Engineer: The target is a SnoaL-like domain-containing protein from Bacteroidota, possibly just one domain of it.

Target sequence: MTNKEIIRRGFERWARSEGSFFDLLADNVVWTITGNSPVSKTYTSKQAFITEVINPLNERFSKKITPELKGLFAEDDMVIALWHGTAVAKDGVPYDNMYSWYMKMEHGKITEVIAFFDTIEFTDIWNRIDITGVK

Starting binder: MAELSERERELAREFLRYLRLRKEFFEAQEELLQQYSSNGISFAEVLKQFQKIQRRYERRARRVFRRMERLRRR

The two are predicted to dock like this:
Amino acid sequence: MTNKEIIRRGFERWARSEGSFFDLLADNVVWTITGNSPVSKTYTSKQAFITEVINPLNERFSKKITPELKGLFAEDDMVIALWHGTAVAKDGVPYDNMYSWYMKMEHGKITEVIAFFDTIEFTDIWNRIDITGVK
Amino acid sequence: MAELSERERELAREFLRYLRLRKEFFEAQEELLQQYSSNGISFAEVLKQFQKIQRRYERRARRVFRRMERLRRR
Repeated sequence: MTNKEIIRRGFERWARSEGSFFDLLADNVVWTITGNSPVSKTYTSKQAFITEVINPLNERFSKKITPELKGLFAEDDMVIALWHGTAVAKDGVPYDNMYSWYMKMEHGKITEVIAFFDTIEFTDIWNRIDITGVK
Repeated sequence: MAELSERERELAREFLRYLRLRKEFFEAQEELLQQYSSNGISFAEVLKQFQKIQRRYERRARRVFRRMERLRRR
């Protein structure tokens, strides 16, 4: 299976709620979130990224992100995905964002990511929804 | 009597400006990826151009947000 096909299947399964896209991450993935947001930095493991970004973000949603793949390009060990994510925040306000993920592939796993998205939209939901008392 | 106050109309105009900036940002990303797939520009160049697009969007959008915050406090 090509790197492009692995990533496409990951998005398709995510969209159908049939699995976590992040199962494709190597345990030692290096994930860089670009721009200026509360989470914009480099994470050096899957667990750090999931714990510090994905889990807290999901806690802010009443309907988690559903992805729609808009473009998928691959060359050598790199895959670029452009995708549109939609969700509903716990206060009922819609969230939508366009993501560009630049992924380096090794042995069917993602080992490096550089992520671009609308950091203004992200920062708004991150700061607006309080999860400090959530269990 | 106006249905919206002057402040409310100004906020609406700023919000529309923000939505236009977001649309331009999303369209620029799509166009860049089409150029990559069509013209074979280098991966390093694509990343560099994406960083530039994002910085421009954040700068312009941040100014709009600051104006909106000032308007809400009046």

Analyst: All the structures and binding changes here are a computational model's predictions, not observations.

Engineer: In the first round, how does A61I, in the binder's second helix, look for binding?

Analyst: Very poor; predicted binding deteriorates sharply. Ala61 only grazes the target's Ile120, and with isoleucine the model cannot place the binder reliably. There may be too little room for a branched side chain. The starting binder remains the best design so far.

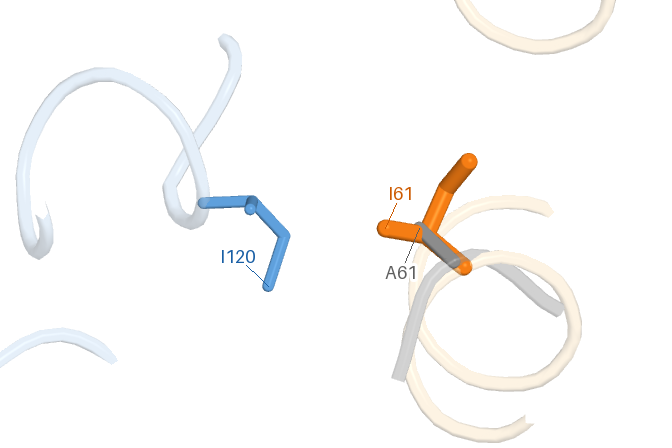
A61I beside the target's Ile120, with the old side chain gray, the new one orange and target residues blue. Here and below, any dashes link polar atoms that lie close in one sampled model; only those that persist from model to model count as bonds in the text.

Engineer: Does F25V, in the first helix, weaken or strengthen binding?

Analyst: It weakens predicted binding greatly. Phe25 rests against the target's Phe117 and Asp118, while the valine variant has no dependable bound structure. Valine probably cannot fill the space the ring occupies.

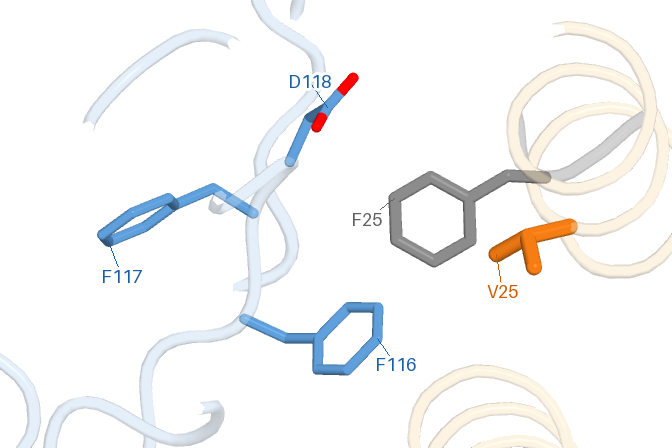
F25V with the target's Phe116, Phe117 and Asp118.

Engineer: Is R62N, in the second helix, predicted to improve on the best design so far?

Analyst: No, it is roughly equal, so Arg62 stays. Arginine brushes the target's Asn36, and asparagine brushes its Ile120 instead. Neither contact seems to contribute much.

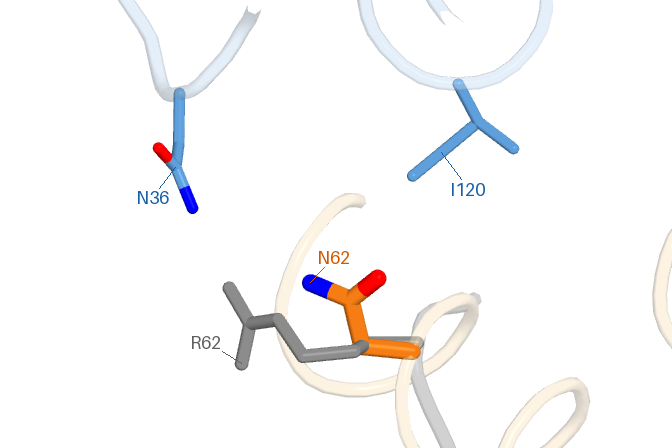
R62N with the target's Asn36 and Ile120.

Engineer: True or false: F43E with Q54L, both in the second helix, would cost the binder some binding.

Analyst: True, a great deal is lost in the prediction. Phe43 lies against the target's Met78, Ile80 and Tyr102. Gln54 touches the target's Phe116 and hydrogen-bonds to its Thr34 and Phe117 backbone. The variant's placement is uncertain. A charge on that greasy patch could be costly, as could losing hydrogen bonds, and this round cannot separate the two.

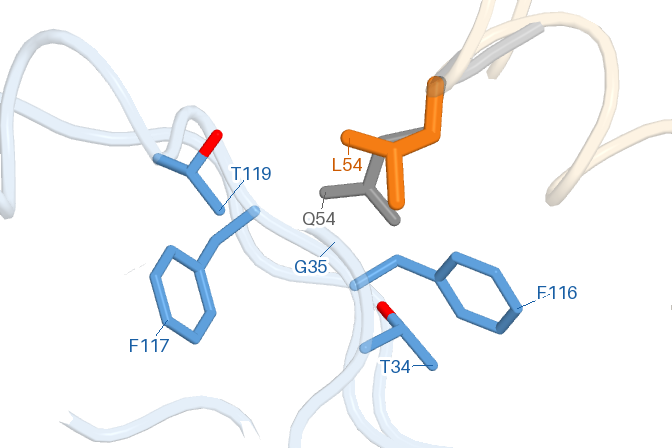
Q54L, overlaid on the earlier design's pose, with the target's Thr34, Gly35, Phe116, Phe117 and Thr119.

Engineer: How does Y36H with E58S, one in each helix, look?

Analyst: Very poor; computed binding falls steeply. Tyr36 covers the target's Phe73 and Ile80 and hydrogen-bonds to its Glu75. Glu58 sits against the target's Gly35 and hydrogen-bonds to its Asn36 and Thr119. No trustworthy complex emerges for the variant. Both replacements are shorter and may fall short of their partners, but either could be responsible.

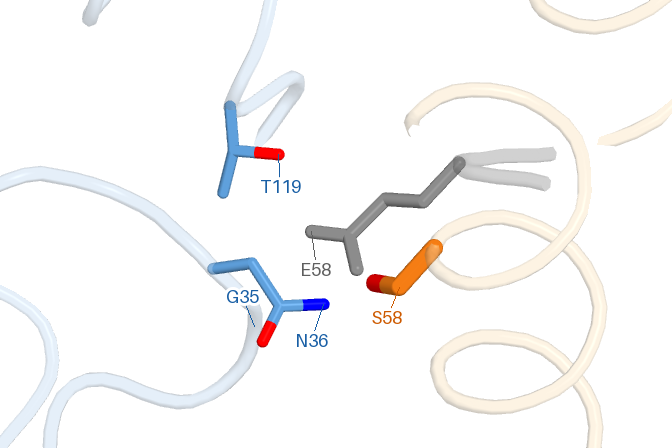
E58S with the target's Gly35, Asn36 and Thr119.

Engineer: Do R22Y and F26K together, in the first helix, weaken or strengthen binding?

Analyst: They weaken it, the model says. Arg22 forms salt bridges with the target's Asp96 and Asp118 and a hydrogen bond to the Asp96 backbone. Phe26 leans on the target's Met98 and Asp118. The variant's position is unresolved. Tyrosine cannot make salt bridges and lysine lacks the ring's broad surface, so both may contribute.

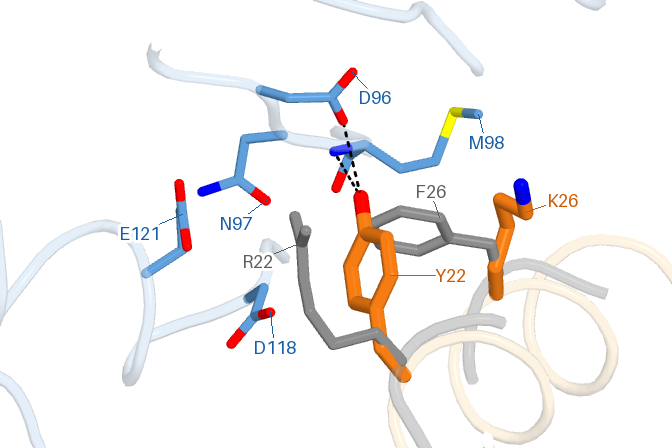
R22Y and F26K with the target's Asp96, Asn97, Met98, Asp118 and Glu121.

Engineer: Is R22E alone predicted to be an improvement?

Analyst: No, a large step backward, with no reliable placement. Glutamate puts a negative charge where arginine bridges two target aspartates, so repulsion probably replaces attraction.

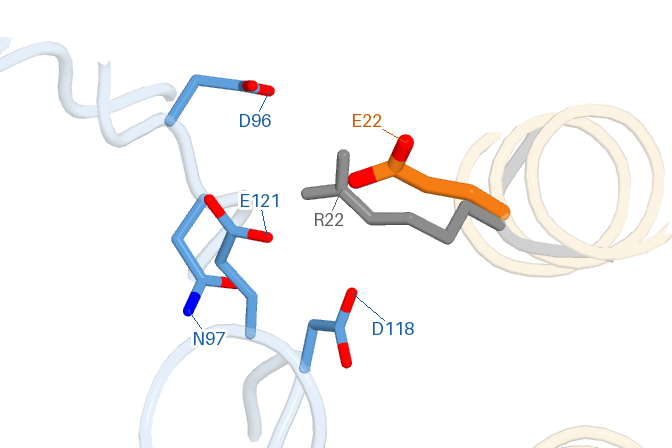
R22E, overlaid on the earlier design's pose, with the target's Asp96, Asn97, Asp118 and Glu121.

Engineer: True or false: F25Q would cost some binding.

Analyst: True, the predicted loss is large, and the bound arrangement is again uncertain. Glutamine is longer than valine but polar and flexible. Together the two results suggest that the target's Phe117 and Asp118 are best met by a broad aromatic face.

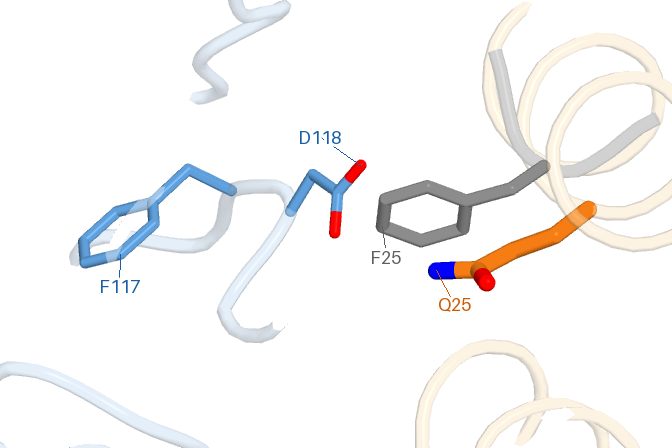
F25Q, overlaid on the earlier design's pose, with the target's Phe117 and Asp118.

Engineer: How does E58L look for binding?

Analyst: Very poor; modelled binding drops sharply. The model settles on no clear complex. Leucine cannot reproduce glutamate's hydrogen bonds to the target's Thr119 and to both the side chain and backbone of its Asn36, which likely explains the drop.

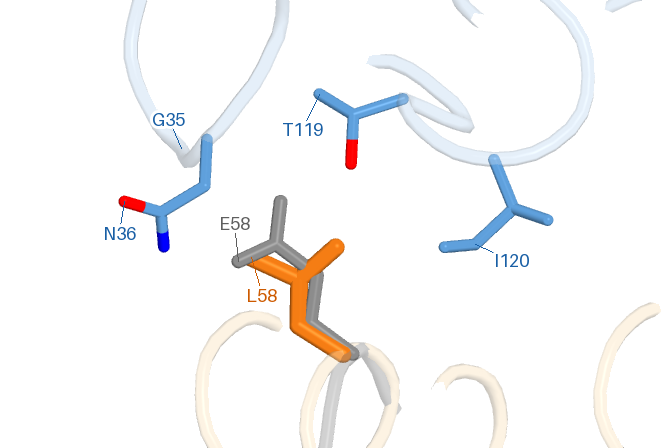
E58L, overlaid on the earlier design's pose, with the target's Gly35, Asn36, Thr119 and Ile120.

Engineer: Does R22E combined with F43W weaken or strengthen binding?

Analyst: It weakens predicted binding greatly, leaving no credible docking. R22E does that by itself, so we learn only that tryptophan fails to rescue it. Whether the larger ring suits the target's Met78, Ile80 and Tyr102 remains open.

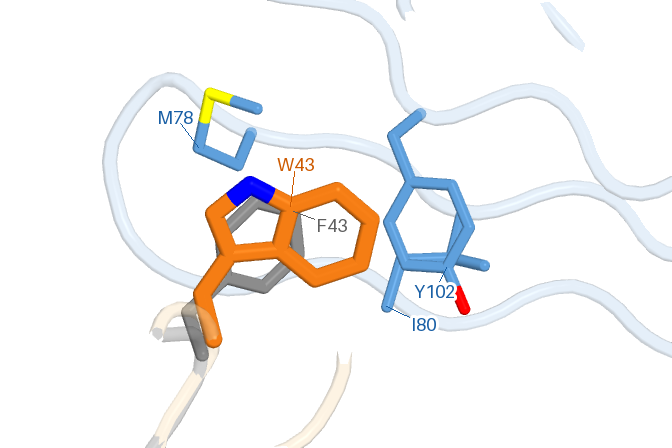
F43W, overlaid on the earlier design's pose, with the target's Met78, Ile80 and Tyr102.

Engineer: Is F50N, in the second helix, predicted to improve on the best design so far?

Analyst: Yes, by a large margin. Phe50 lies against the target's Ser100 and Phe116. Asparagine keeps the Phe116 contact and hydrogen-bonds to the target's Ser100 and Tyr102. A small amide seems to suit those two hydroxyls better than a bulky ring does. The Asn50 variant becomes the best design so far, and the next round builds on it.

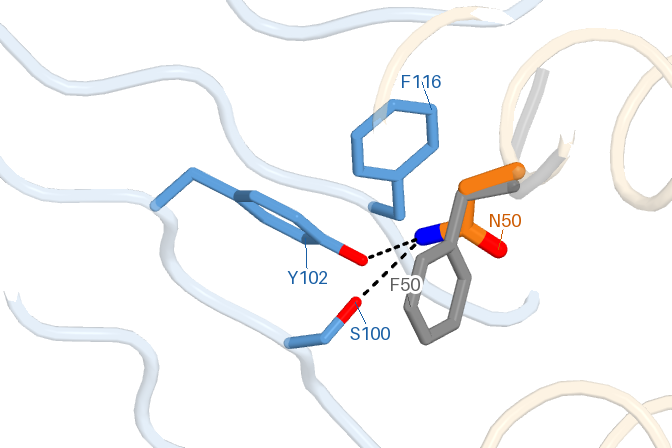
F50N with the target's Ser100, Tyr102 and Phe116.

Engineer: True or false: E58M would cost some binding.

Analyst: True, binding is lost in the model. Methionine gives up glutamate's contacts with the target's Gly35, Asn36 and Thr119, hydrogen bonds included, and touches its Ile120 instead. As with leucine, a nonpolar side chain appears unable to replace that network.

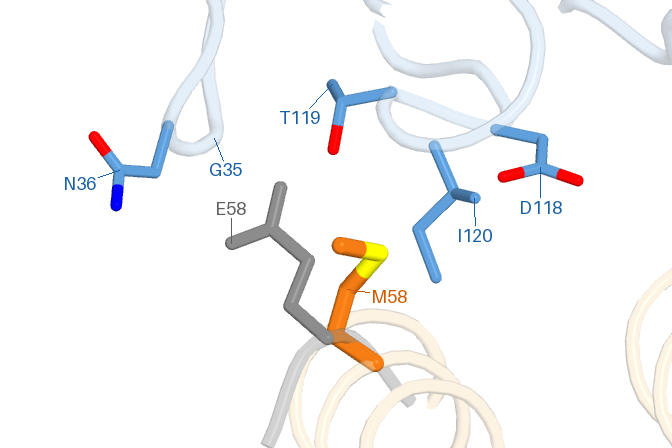
E58M with the target's Gly35, Asn36, Asp118, Thr119 and Ile120.

Engineer: How does F25M with Q54E look?

Analyst: Very poor; predicted binding deteriorates severely. Met25 meets the target's Phe116 in place of Phe117 and Asp118. Glu54 loses glutamine's hydrogen bond to the target's Phe117 backbone and bonds to its Ser100 and Tyr102. Elsewhere, the binder's Arg22 gains a salt bridge to the target's Glu121, while its Tyr36 loses the bond to the target's Glu75. Such scattered changes suggest the whole binder shifts, and neither substitution can be singled out.

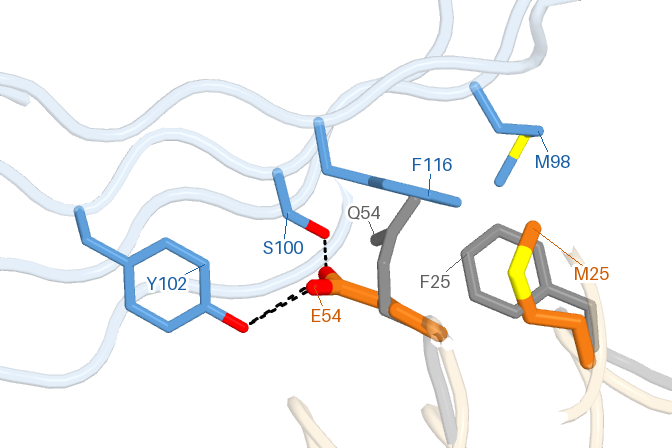
Q54E and F25M, with the old binder overlaid on the new pose, beside the target's Met98, Ser100, Tyr102 and Phe116.

Engineer: Does Q54I weaken or strengthen binding?

Analyst: It weakens computed binding. Isoleucine still touches the target's Phe116, but gives up the hydrogen bond to the Phe117 backbone and apparently gains nothing in exchange.

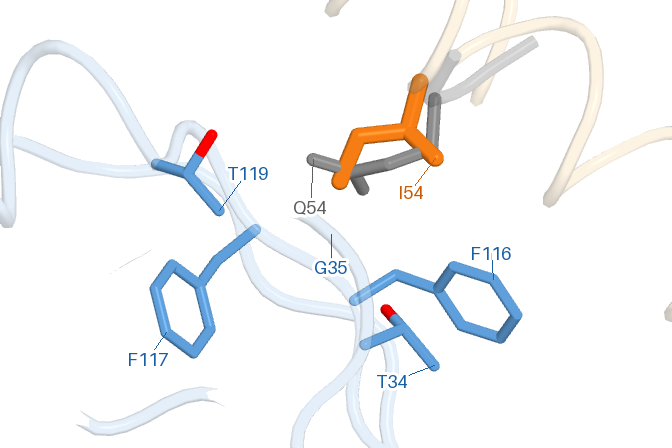
Q54I with the target's Thr34, Gly35, Phe116, Phe117 and Thr119.

Engineer: Is Q54L, on its own this time, predicted to be an improvement?

Analyst: Yes, and it joins Asn50 in the best design so far. Leucine also forfeits the backbone hydrogen bond, but it nestles against the target's Thr34, Gly35 and Thr119. It branches farther from the backbone than isoleucine, so shape may be what matters. The binder's Tyr18 also gains a hydrogen bond to the target's Glu121, while its Phe43 slips off the target's Ile80. This casts suspicion on F43E in the earlier pairing, although that variant still had Phe50.

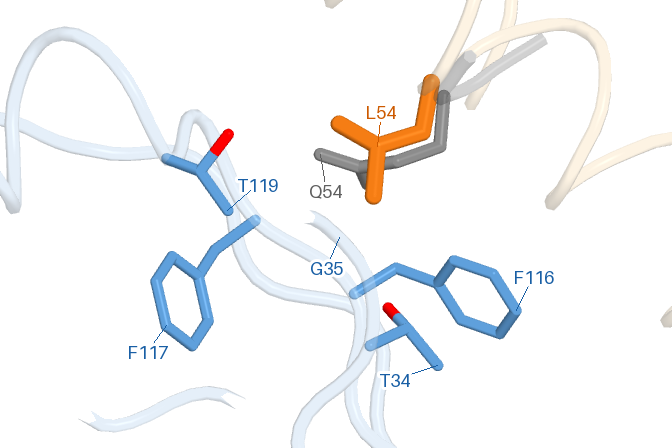
Q54L with the target's Thr34, Gly35, Phe116, Phe117 and Thr119.

Engineer: True or false: Y57R, in the second helix, would cost some binding.

Analyst: False; predicted binding holds about level. Tyr57 hydrogen-bonds to the target's Asp118 and rests against it and Ile120. Arginine touches both and forms salt bridges with the target's Asp118 and Glu121. Meanwhile the binder's Arg22 trades its links to the target's Asp96 and Asp118 for one to Glu121, so gains and losses may cancel. Tyr57 stays.

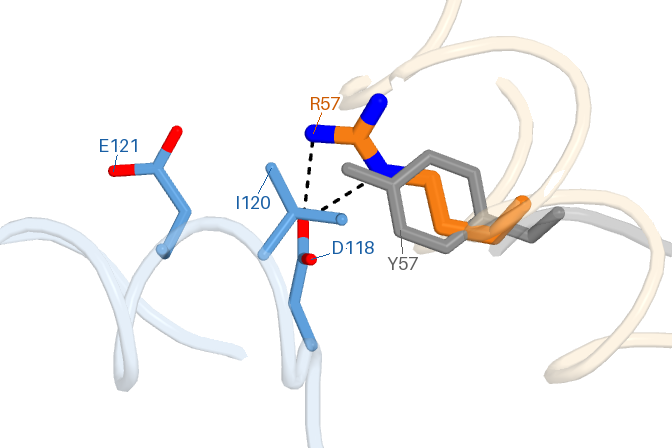
Y57R with the target's Asp118, Ile120 and Glu121.

Engineer: How does Q34R with V46A, one in each helix, look?

Analyst: Promising; modelled binding improves, and both enter the best design so far. The binder's position 34 has no lasting target contact before or after, and position 46 touches the target's Tyr102 either way. Elsewhere, the binder's Gln29, Leu33 and Phe43 gain contacts with the target's Met98, Leu82 and Ile80 respectively, while Tyr18 loses its bond to Glu121. Alanine might let the helices settle closer to the target, but the contacts don't show which substitution helps.

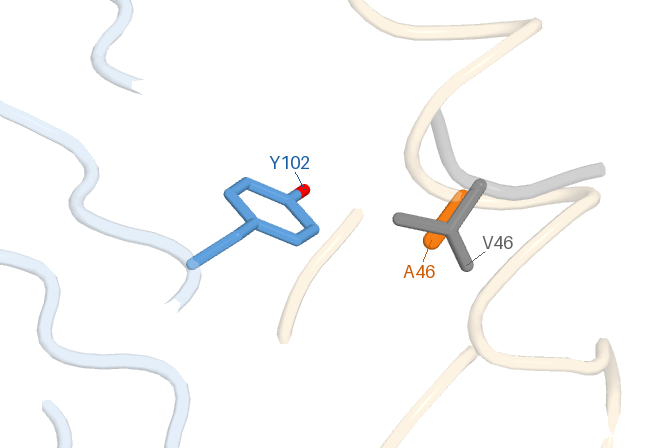
V46A with the target's Tyr102.

Engineer: Does Q29W, in the first helix, weaken or strengthen binding?

Analyst: It weakens predicted binding greatly. Gln29 touches the target's Leu82 and Met98. Tryptophan keeps those and adds the target's Tyr99, Ser100, Phe116 and Phe117, while the binder's Ala46 loses the target's Tyr102 and its Phe26 shifts from the target's Asn97 to Lys70. The ring may wedge the surfaces out of alignment, so more contact need not mean a better fit.

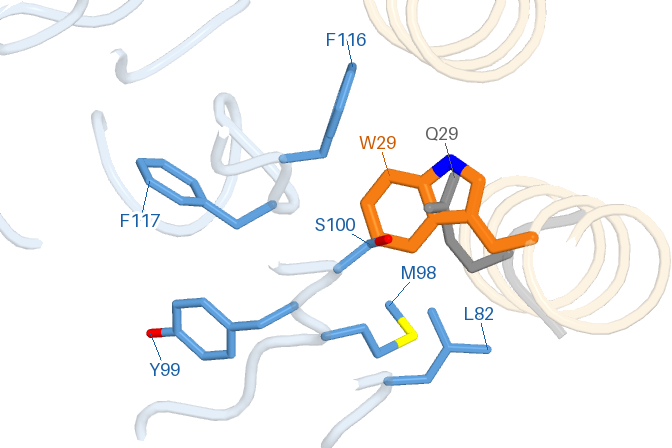
Q29W with the target's Leu82, Met98, Tyr99, Ser100, Phe116 and Phe117.

Engineer: Which design comes out best overall?

Analyst: The one carrying Q34R, V46A, F50N and Q54L. It is predicted to bind far better than the start, and the model is confident of its interface.

Final binder: MAELSERERELAREFLRYLRLRKEFFEAQEELLRQYSSNGISFAEALKQNQKILRRYERRARRVFRRMERLRRR

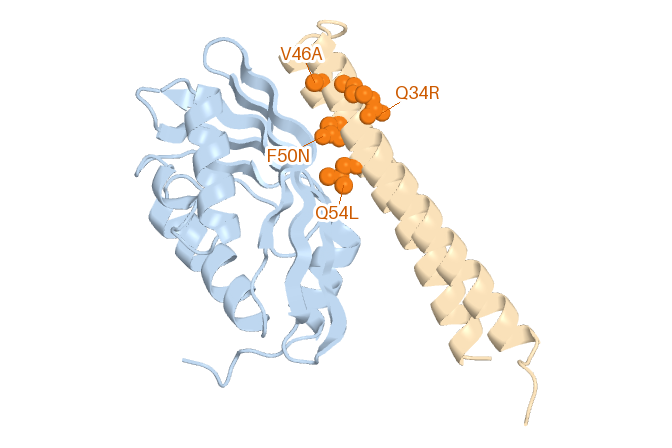
The final complex, with the target pale blue, the binder pale orange and side chains that differ from the start as orange spheres.

Engineer: So what does this target want from a binder?

Analyst: The predictions favor polar anchors alongside well-fitted nonpolar surfaces. On the binder, keep Arg22 facing the target's Asp96 and Asp118, Glu58 bonding to its Asn36 and Thr119, and the Phe25 ring against its Phe117 and Asp118. The binder's Leu33, Tyr36 and Phe43 cover the target's hydrophobic patch around Phe73, Met78, Ile80 and Leu82, though none is tested alone.

At binder position 50, the model prefers asparagine to phenylalanine. Its hydrogen bonds are absent from the final structure, so smaller size may matter as much as polarity. Position 54 favors leucine, fitted among the target's Thr34, Gly35, Phe116 and Thr119. Arg34 and Ala46 are supported only as a pair, while position 57 tolerates arginine and position 62 asparagine.

The predictions argue against a negative charge at binder position 22, giving up the ring at 25, nonpolar side chains at 58, isoleucine at 54, and added bulk at 29 or 61.